The target was a bacterial AraC family ligand binding domain-containing protein.

Target sequence: MLNEPRFPQGVEVERWKGFIKPHRVGLELKMIAEGLSPFCWSNGPGYRYSPHRHSRTQILYVLEGSITFTLPDSQAEVELRIGDRLLLPANVLHSAVVGSQGVTCLDAER

Starting minibinder sequence: MNHPSASGRYTRAEQEELEAEAEANNRLLEILLRLYRQAKTPEGREAVRAAIKAALKLFPFFQ

Folding the sequences together gives this model.
Amino acid sequence: MLNEPRFPQGVEVERWKGFIKPHRVGLELKMIAEGLSPFCWSNGPGYRYSPHRHSRTQILYVLEGSITFTLPDSQAEVELRIGDRLLLPANVLHSAVVGSQGVTCLDAER
Amino acid sequence: MNHPSASGRYTRAEQEELEAEAEANNRLLEILLRLYRQAKTPEGREAVRAAIKAALKLFPFFQ
């Protein structure tokens, strides 16, 4: 059942626990160590990503700003801030809205 | 109950020293990333990835 930090549809969120904010290269290396090939993207405040799904699991880290994902099938919302990691399983329908300060993310498919 | 301070466990001078040490460590991380990107073979990339895993375990600031 749903307990501490549980999201529906297999979505996982890991909050940043470091006492200083993450360094981009450090997060890139963390993703590389996981076997991922990260790429970086950014967008401005309020940008909206239309509902879609990917055939592979997506791993995303927020480097700057924030972004909120919406999972229409469960009506869940997931806000990610600096350093947070999202695991979004394959084929989960999702949309997103960029926070008021913009967002920069490291992103990879697995 | 809790009143979160910015650093919690460290004085400002200690925090500045930790940030400077993190900056020095970041240059090492940049070298590792460059080696990973420059690897010409899958075997070379995997060898560098193993080195990255080892280095990340040695830097408690990311754990």

All structures and binding changes described here were predicted by computer, not measured in the lab.

## Trial 1: R37K

Binder Arg37, in the first helix, formed a salt bridge with target Glu28. The predicted bottom line on R37K was binding about equal to that of the reference, the best design so far, so the starting sequence stayed. The shorter lysine kept the charge but found no lasting partner, suggesting that the bridge contributed little.

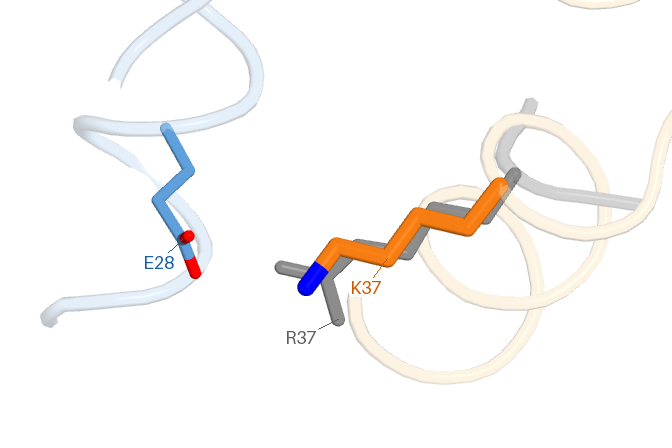
R37K beside target Glu28, with the old side chain in gray, the new one in orange and the target in blue. These views use one predicted model apiece and draw its polar contacts as dashes; the text counts only contacts that most of the models share.

## Trial 2: E19R

The binder was altered by E19R, at a first-helix position that lay against target Ile20. Its predicted grip tightened, and the variant became the reference. Arg19 only grazed target Phe19 and Ile20, so the contacts did not explain the gain.

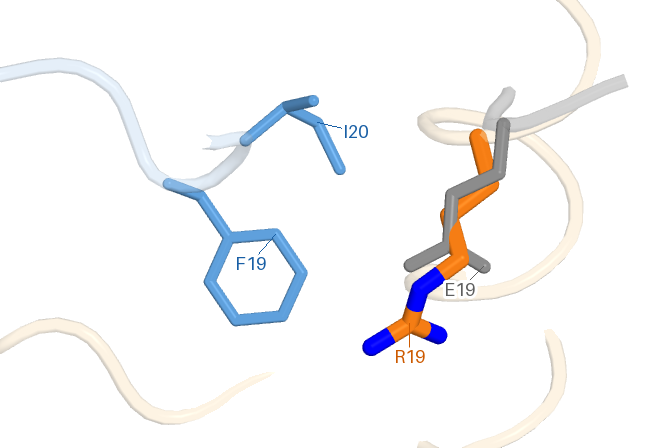
E19R with target Phe19 and Ile20.

## Trial 3: A6R/F61N/F62Y

These swaps fell in the binder's terminal loops. Ala6 had no regular partner, Phe61 brushed target Trp16, and Phe62 rested on target Trp16 and Lys30. Against the reference, the variant had a large predicted advantage, and all three swaps were carried forward.

Asn61 settled against target Gly18 and Ile20 and hydrogen-bonded to the target backbone at Phe19 and Ile20. Tyr62 met target Trp16 and Gly26, Arg6 skimmed that same tryptophan, and binder Glu30 lost a hydrogen bond to target His23. An amide can satisfy exposed backbone groups as a phenyl ring cannot, which may have helped, although no swap was tested alone.

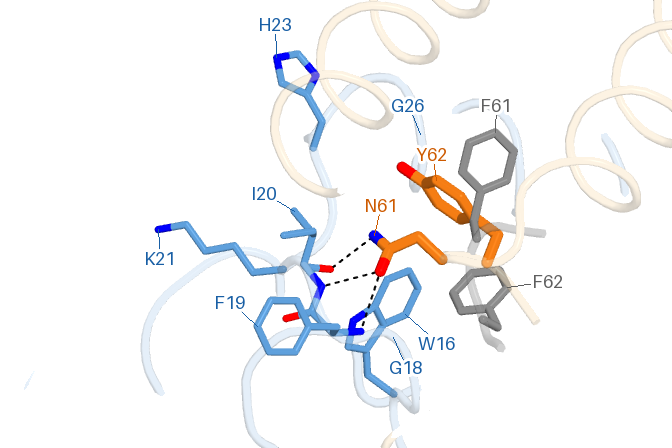
F61N/F62Y among target residues including Trp16, Gly18, Phe19, Ile20 and Gly26.

## Trial 4: R6H/R49L/L56Y

Binder Arg6 lightly touched target Trp16. In the second helix, Arg49 hydrogen-bonded to the backbone of target Ile32, and Leu56 leaned on target Lys30. The net prediction was poorer binding, and the reference stood.

His6 reached target Lys17 and Phe19 and bonded to the backbone of Gly18. Tyr56 lay along target Gly26, Leu29 and Lys30, adding backbone hydrogen bonds, and the binder's N-terminus also gained contacts. Leu49 touched target Ile32 but could not hydrogen-bond through its side chain. That loss, or the bulk of Tyr56, may have outweighed the additions.

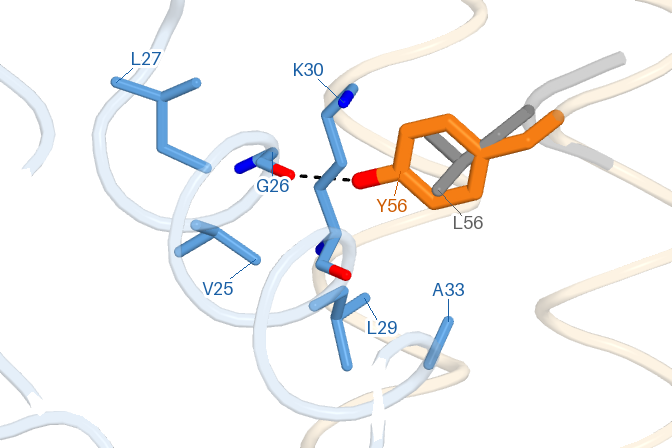
L56Y near target residues including Gly26, Leu29 and Lys30.

## Trial 5: K53E/L56G/Y62L

The binder was changed where Lys53 met target Ala33, Leu56 met target Lys30, and Tyr62 met target Trp16 and Gly26. Its modelled hold loosened greatly, and the swaps were dropped.

Glu53 hardly reached target Ala33, Gly56 and Leu62 disengaged, and binder Asn61 lost its backbone bonds. Removing the ring at 62 may have unseated the C-terminal loop, while glycine probably weakened the helix.

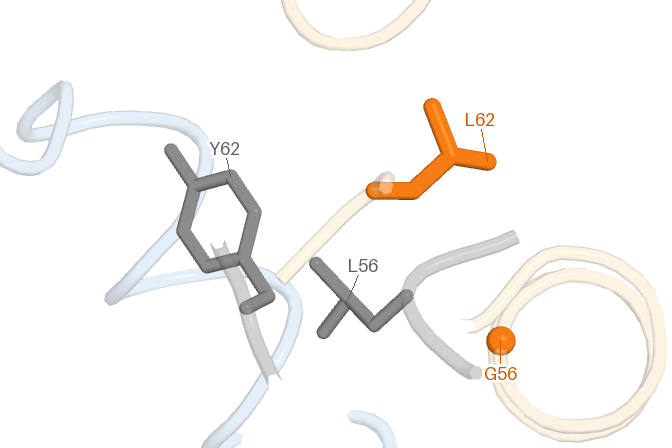
L56G and Y62L, with the old binder laid onto the new pose and no target residue near enough to draw.

## Trial 6: Q15M/R19W/L56Y

Binder Gln15 contacted target Phe19, Arg19 now rested on target Ile20, and Leu56 touched target Lys30. The predicted comparison went heavily to the reference, which was retained.

Met15 and Trp19 kept the same partners, and Tyr56 met target Leu29 and Lys30, while binder Ala22 lost target Ile20. These modest changes did not account for so large a drop, though giving up the previously helpful Arg19 may have contributed.

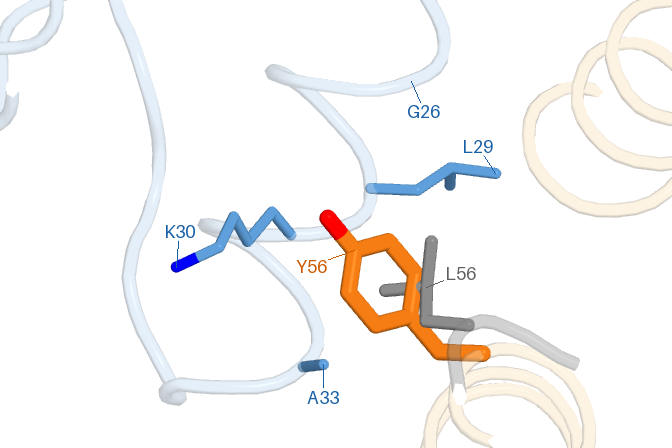
L56Y with target Gly26, Leu29, Lys30 and Ala33.

## Trial 7: M1Q

Met1, at the binder's N-terminus, had no lasting hold on the target. The bottom line on M1Q was essentially unaffected predicted binding, and it was not kept. Gln1 made a backbone-to-backbone hydrogen bond with target Lys21, while binder Asn2 and His3 reached target Phe19 and Trp16. Such contacts from a presumably flexible tail seemed to be worth little.

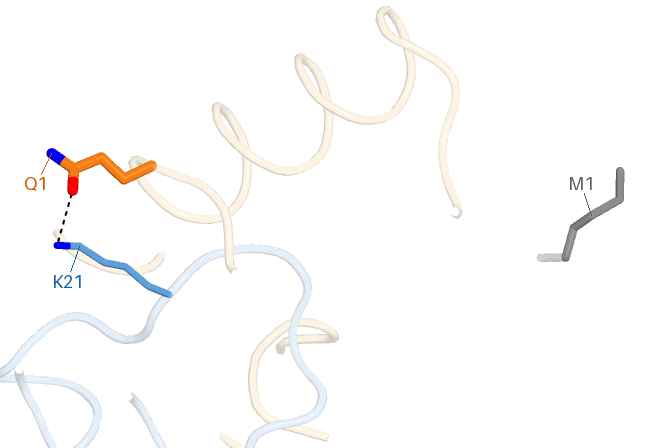
M1Q beside target Lys21, with the old binder laid onto the new pose.

## Trial 8: L18F/A22P

The first helix was altered at Leu18, which covered target Phe19 and Ile20, and Ala22, which touched target Ile20. The computed grip stayed about as it was, as did the reference.

The binder shifted, however. Phe18 met target Trp16, Lys21 and Ile82, Pro22 sat clear, and the backbone of Arg19 bonded to that of target Phe19 and Lys21. Binder Tyr10 and Gln15 left target Phe19. Proline may have distorted the helix, trading one set of contacts for a comparable one.

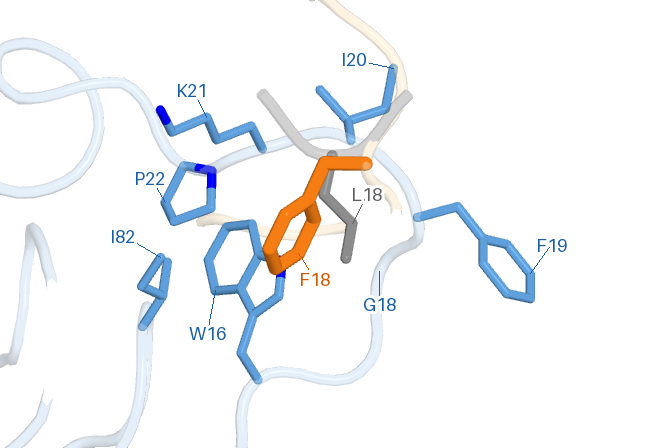
L18F among target residues including Trp16, Phe19, Ile20, Lys21 and Ile82.

## Trial 9: L33I/L56D/Y62Q

Binder Leu33 nestled against target Val25 and Leu29, Leu56 against target Lys30, and Tyr62 against target Trp16 and Gly26. In predicted binding, the reference won by a wide margin and stayed.

The pose moved, and although Ile33 kept its partners, Asp56 and Gln62 found none. Binder Asn61 again lost its backbone bonds. The polar replacements were probably ill suited to covering this largely nonpolar surface.

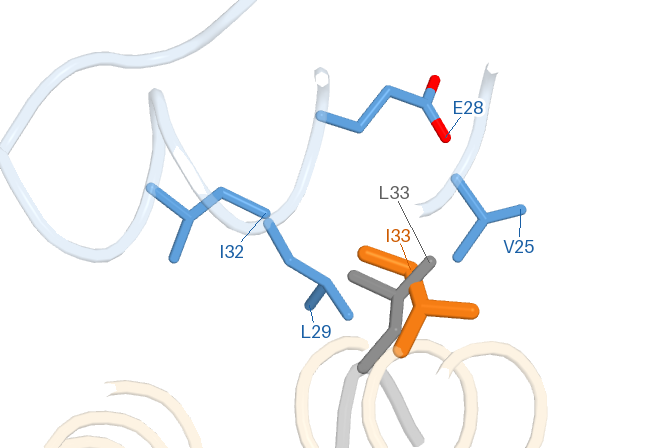
L33I with target Val25, Glu28, Leu29 and Ile32.

## Trial 10: L33R/L56I/Q63R

Binder Leu33 contacted target Val25 and Leu29, Leu56 contacted target Lys30, and the terminal Gln63 grazed target Lys17. The predicted result was much poorer binding, and the variant was discarded.

Ile56 kept its partner, while Arg63 had none. Arg33 retained the nonpolar contacts and paired with target Glu28, but binder Arg37 lost its own bridge to that residue. Arg33 also came close to target Arg24, so repulsion and a charge placed in a hydrophobic patch were plausible costs.

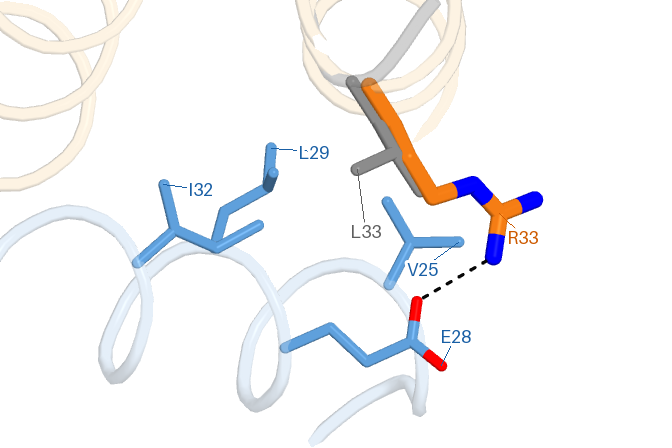
L33R with target Val25, Glu28, Leu29 and Ile32.

## Trial 11: L18M/Y36F

These first-helix swaps replaced binder Leu18, against target Phe19 and Ile20, and Tyr36, against target Ile32. The predicted grip tightened, and both entered the reference.

Met18 and Phe36 kept the same partners. Elsewhere, binder Glu30 regained its hydrogen bond to target His23, and Leu32 reached target Leu29. Binder Asn61 moved toward target Trp16, giving up its bond to Phe19, and Leu56 eased off target Lys30. A flexible methionine and a ring without a hydroxyl may have fitted these nonpolar patches better, but their effects could not be separated.

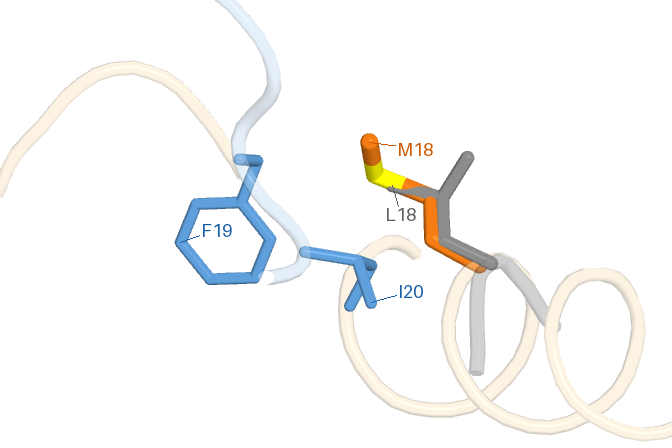
L18M with target Phe19 and Ile20.

## Trial 12: Y10W/R37K/I52P

Binder Tyr10, in the N-terminal loop, touched target Phe19, Arg37 paired with target Glu28, and Ile52, in the second helix, met target Leu29. The predicted advantage lay overwhelmingly with the reference, which remained.

The variant could not be placed reliably on the target, so its contacts were unknown. Since R37K alone had been tolerated, suspicion fell on the other swaps, especially proline, which breaks a helix's backbone hydrogen bonding.

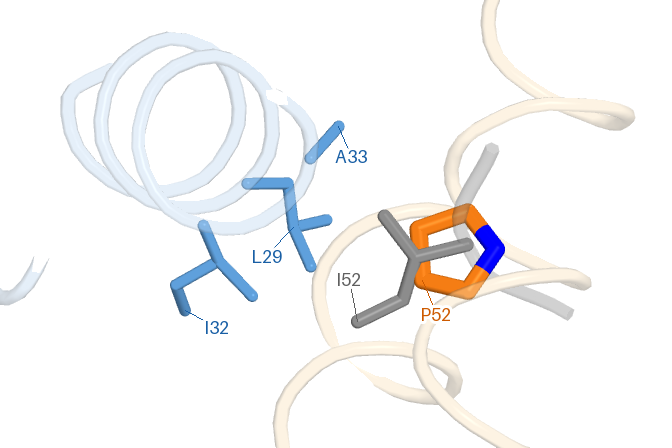
I52P with target Leu29, Ile32 and Ala33.

## Trial 13: N26G/L29A/E30M

Along the binder's first helix, Asn26 touched target His23, Leu29 met the target's own Leu29, and Glu30 bonded to target His23 while lying against Val25. The bottom line was weaker predicted binding, and the reference was kept.

Gly26 lost contact, Ala29 still reached target Leu29, and Met30 kept target Val25 without the hydrogen bond. Binder Asn61 recovered backbone bonds, but thinner packing and the release of target His23 probably mattered more.

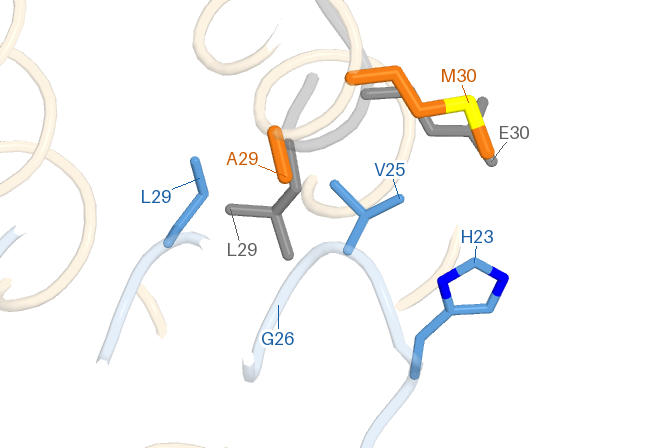
L29A/E30M with target His23, Val25, Gly26 and Leu29.

## Trial 14: R37K/Y62W

Binder Arg37 bridged to target Glu28, while Tyr62 by now lay among target Trp16, Pro22, Gly26 and Leu27 and bonded to the backbone of His23. With both swapped, the modelled grip was much the same, and neither swap was adopted.

Lys37 again lost the bridge. Trp62 lacked the hydrogen bond but kept the packing partners and added target Lys30, suggesting that an aromatic ring mattered more here than the hydroxyl.

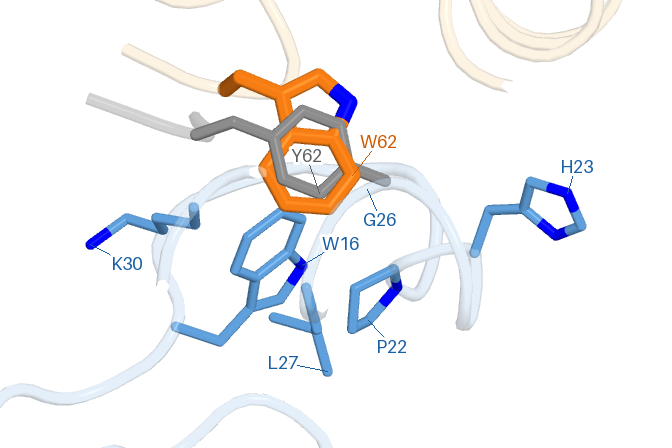
Y62W with target Trp16, Pro22, His23, Gly26, Leu27 and Lys30.

## Trial 15: H3Y

Binder His3, in the N-terminal loop, made no persistent target contact. H3Y against the reference was a predicted tie, and histidine stayed. Tyr3 was equally unengaged, which likely explained the indifference.

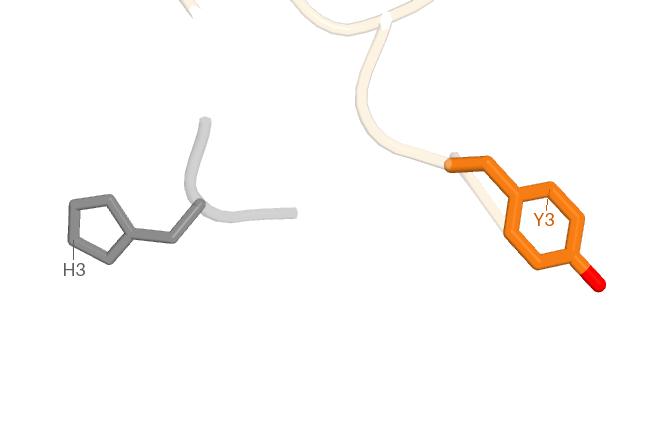
H3Y, with the old binder laid onto the new pose and no target residue near enough to draw.

## Trial 16: R19L/R37K/L56Y

Binder Arg19 rested on target Ile20, Arg37 paired with target Glu28, and Leu56 only skimmed target Leu29, Lys30 and Ala33. The prediction came out as far poorer binding, leaving the reference in place.

Leu19 kept its partner, Lys37 had none, and Tyr56 pressed against target Leu29 and Lys30 and bonded to the backbone of Gly26. Meanwhile binder Met18, Glu30 and Leu32 lost contacts with target Ile20, His23 and Leu29, respectively. The bulky tyrosine may have nudged the first helix away, although the loss of Arg19 could also have been responsible.

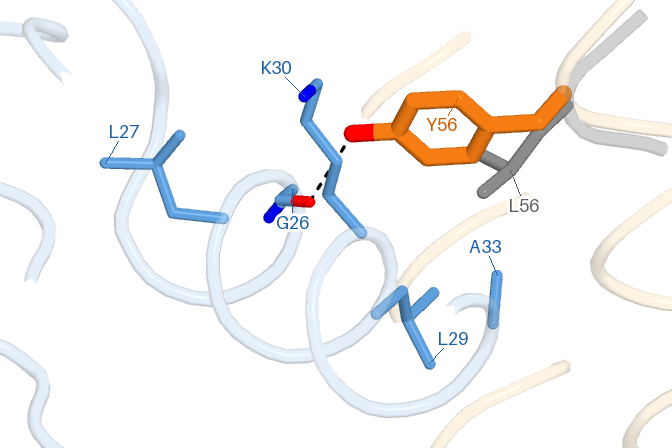
L56Y with target Gly26, Leu27, Leu29, Lys30 and Ala33.

## Trial 17: L33M/Y62L

The binder was altered at Leu33, against target Val25 and Leu29, and at Tyr62, in the site formed by target Trp16, Pro22, Gly26 and Leu27. Its predicted grip loosened, and the swaps were set aside.

Met33 extended its reach to target Glu28 and Ile32, while binder Arg37 lost its salt bridge. Leu62 disengaged, as in trial 5, again pointing to the missing ring as a likely cause.

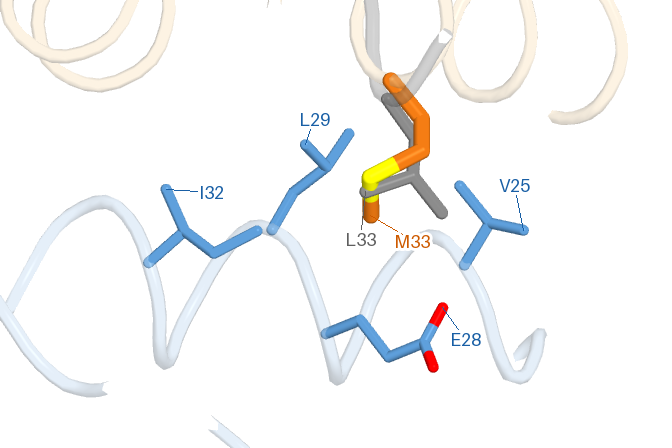
L33M with target Val25, Glu28, Leu29 and Ile32.

## The resulting design

The best design was the reference from trial 11, carrying A6R/L18M/E19R/Y36F/F61N/F62Y. It had a confidently modelled interface and far better predicted binding than the start.

Final sequence: MNHPSRSGRYTRAEQEEMRAEAEANNRLLEILLRLFRQAKTPEGREAVRAAIKAALKLFPNYQ

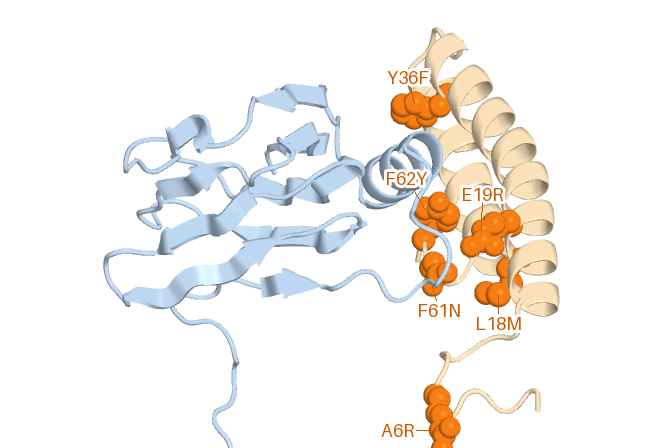
The whole final complex, with the target in pale blue, the binder in pale orange and the changed side chains as orange spheres.

The predictions favored nonpolar cover for the target's helical face at Val25, Leu29 and Ile32, supplied by binder Leu29, Leu32, Leu33, Phe36 and Ile52. Binder Tyr10, Gln15, Met18, Arg19 and Ala22 covered the target loop at Phe19 and Ile20, with arginine preferred to glutamate at 19. Near target Trp16, the predictions favored an aromatic residue at binder position 62, either tyrosine or tryptophan, alongside Asn61. Binder Glu30 and Arg49 provided hydrogen bonds to target His23 and the Ile32 backbone, though neither was tested alone. The salt bridge to target Glu28 appeared dispensable, and swaps at the binder's extreme N-terminus made little difference.

The changes to avoid were all inferred from combined swaps: leucine or glutamine at binder position 62, arginine at 33, proline at 52, hydrophobic replacements for Arg19, and trimming the side chains at 26 and 29. Every variant that replaced binder Leu56 was also predicted to bind worse, even when tyrosine added contacts there.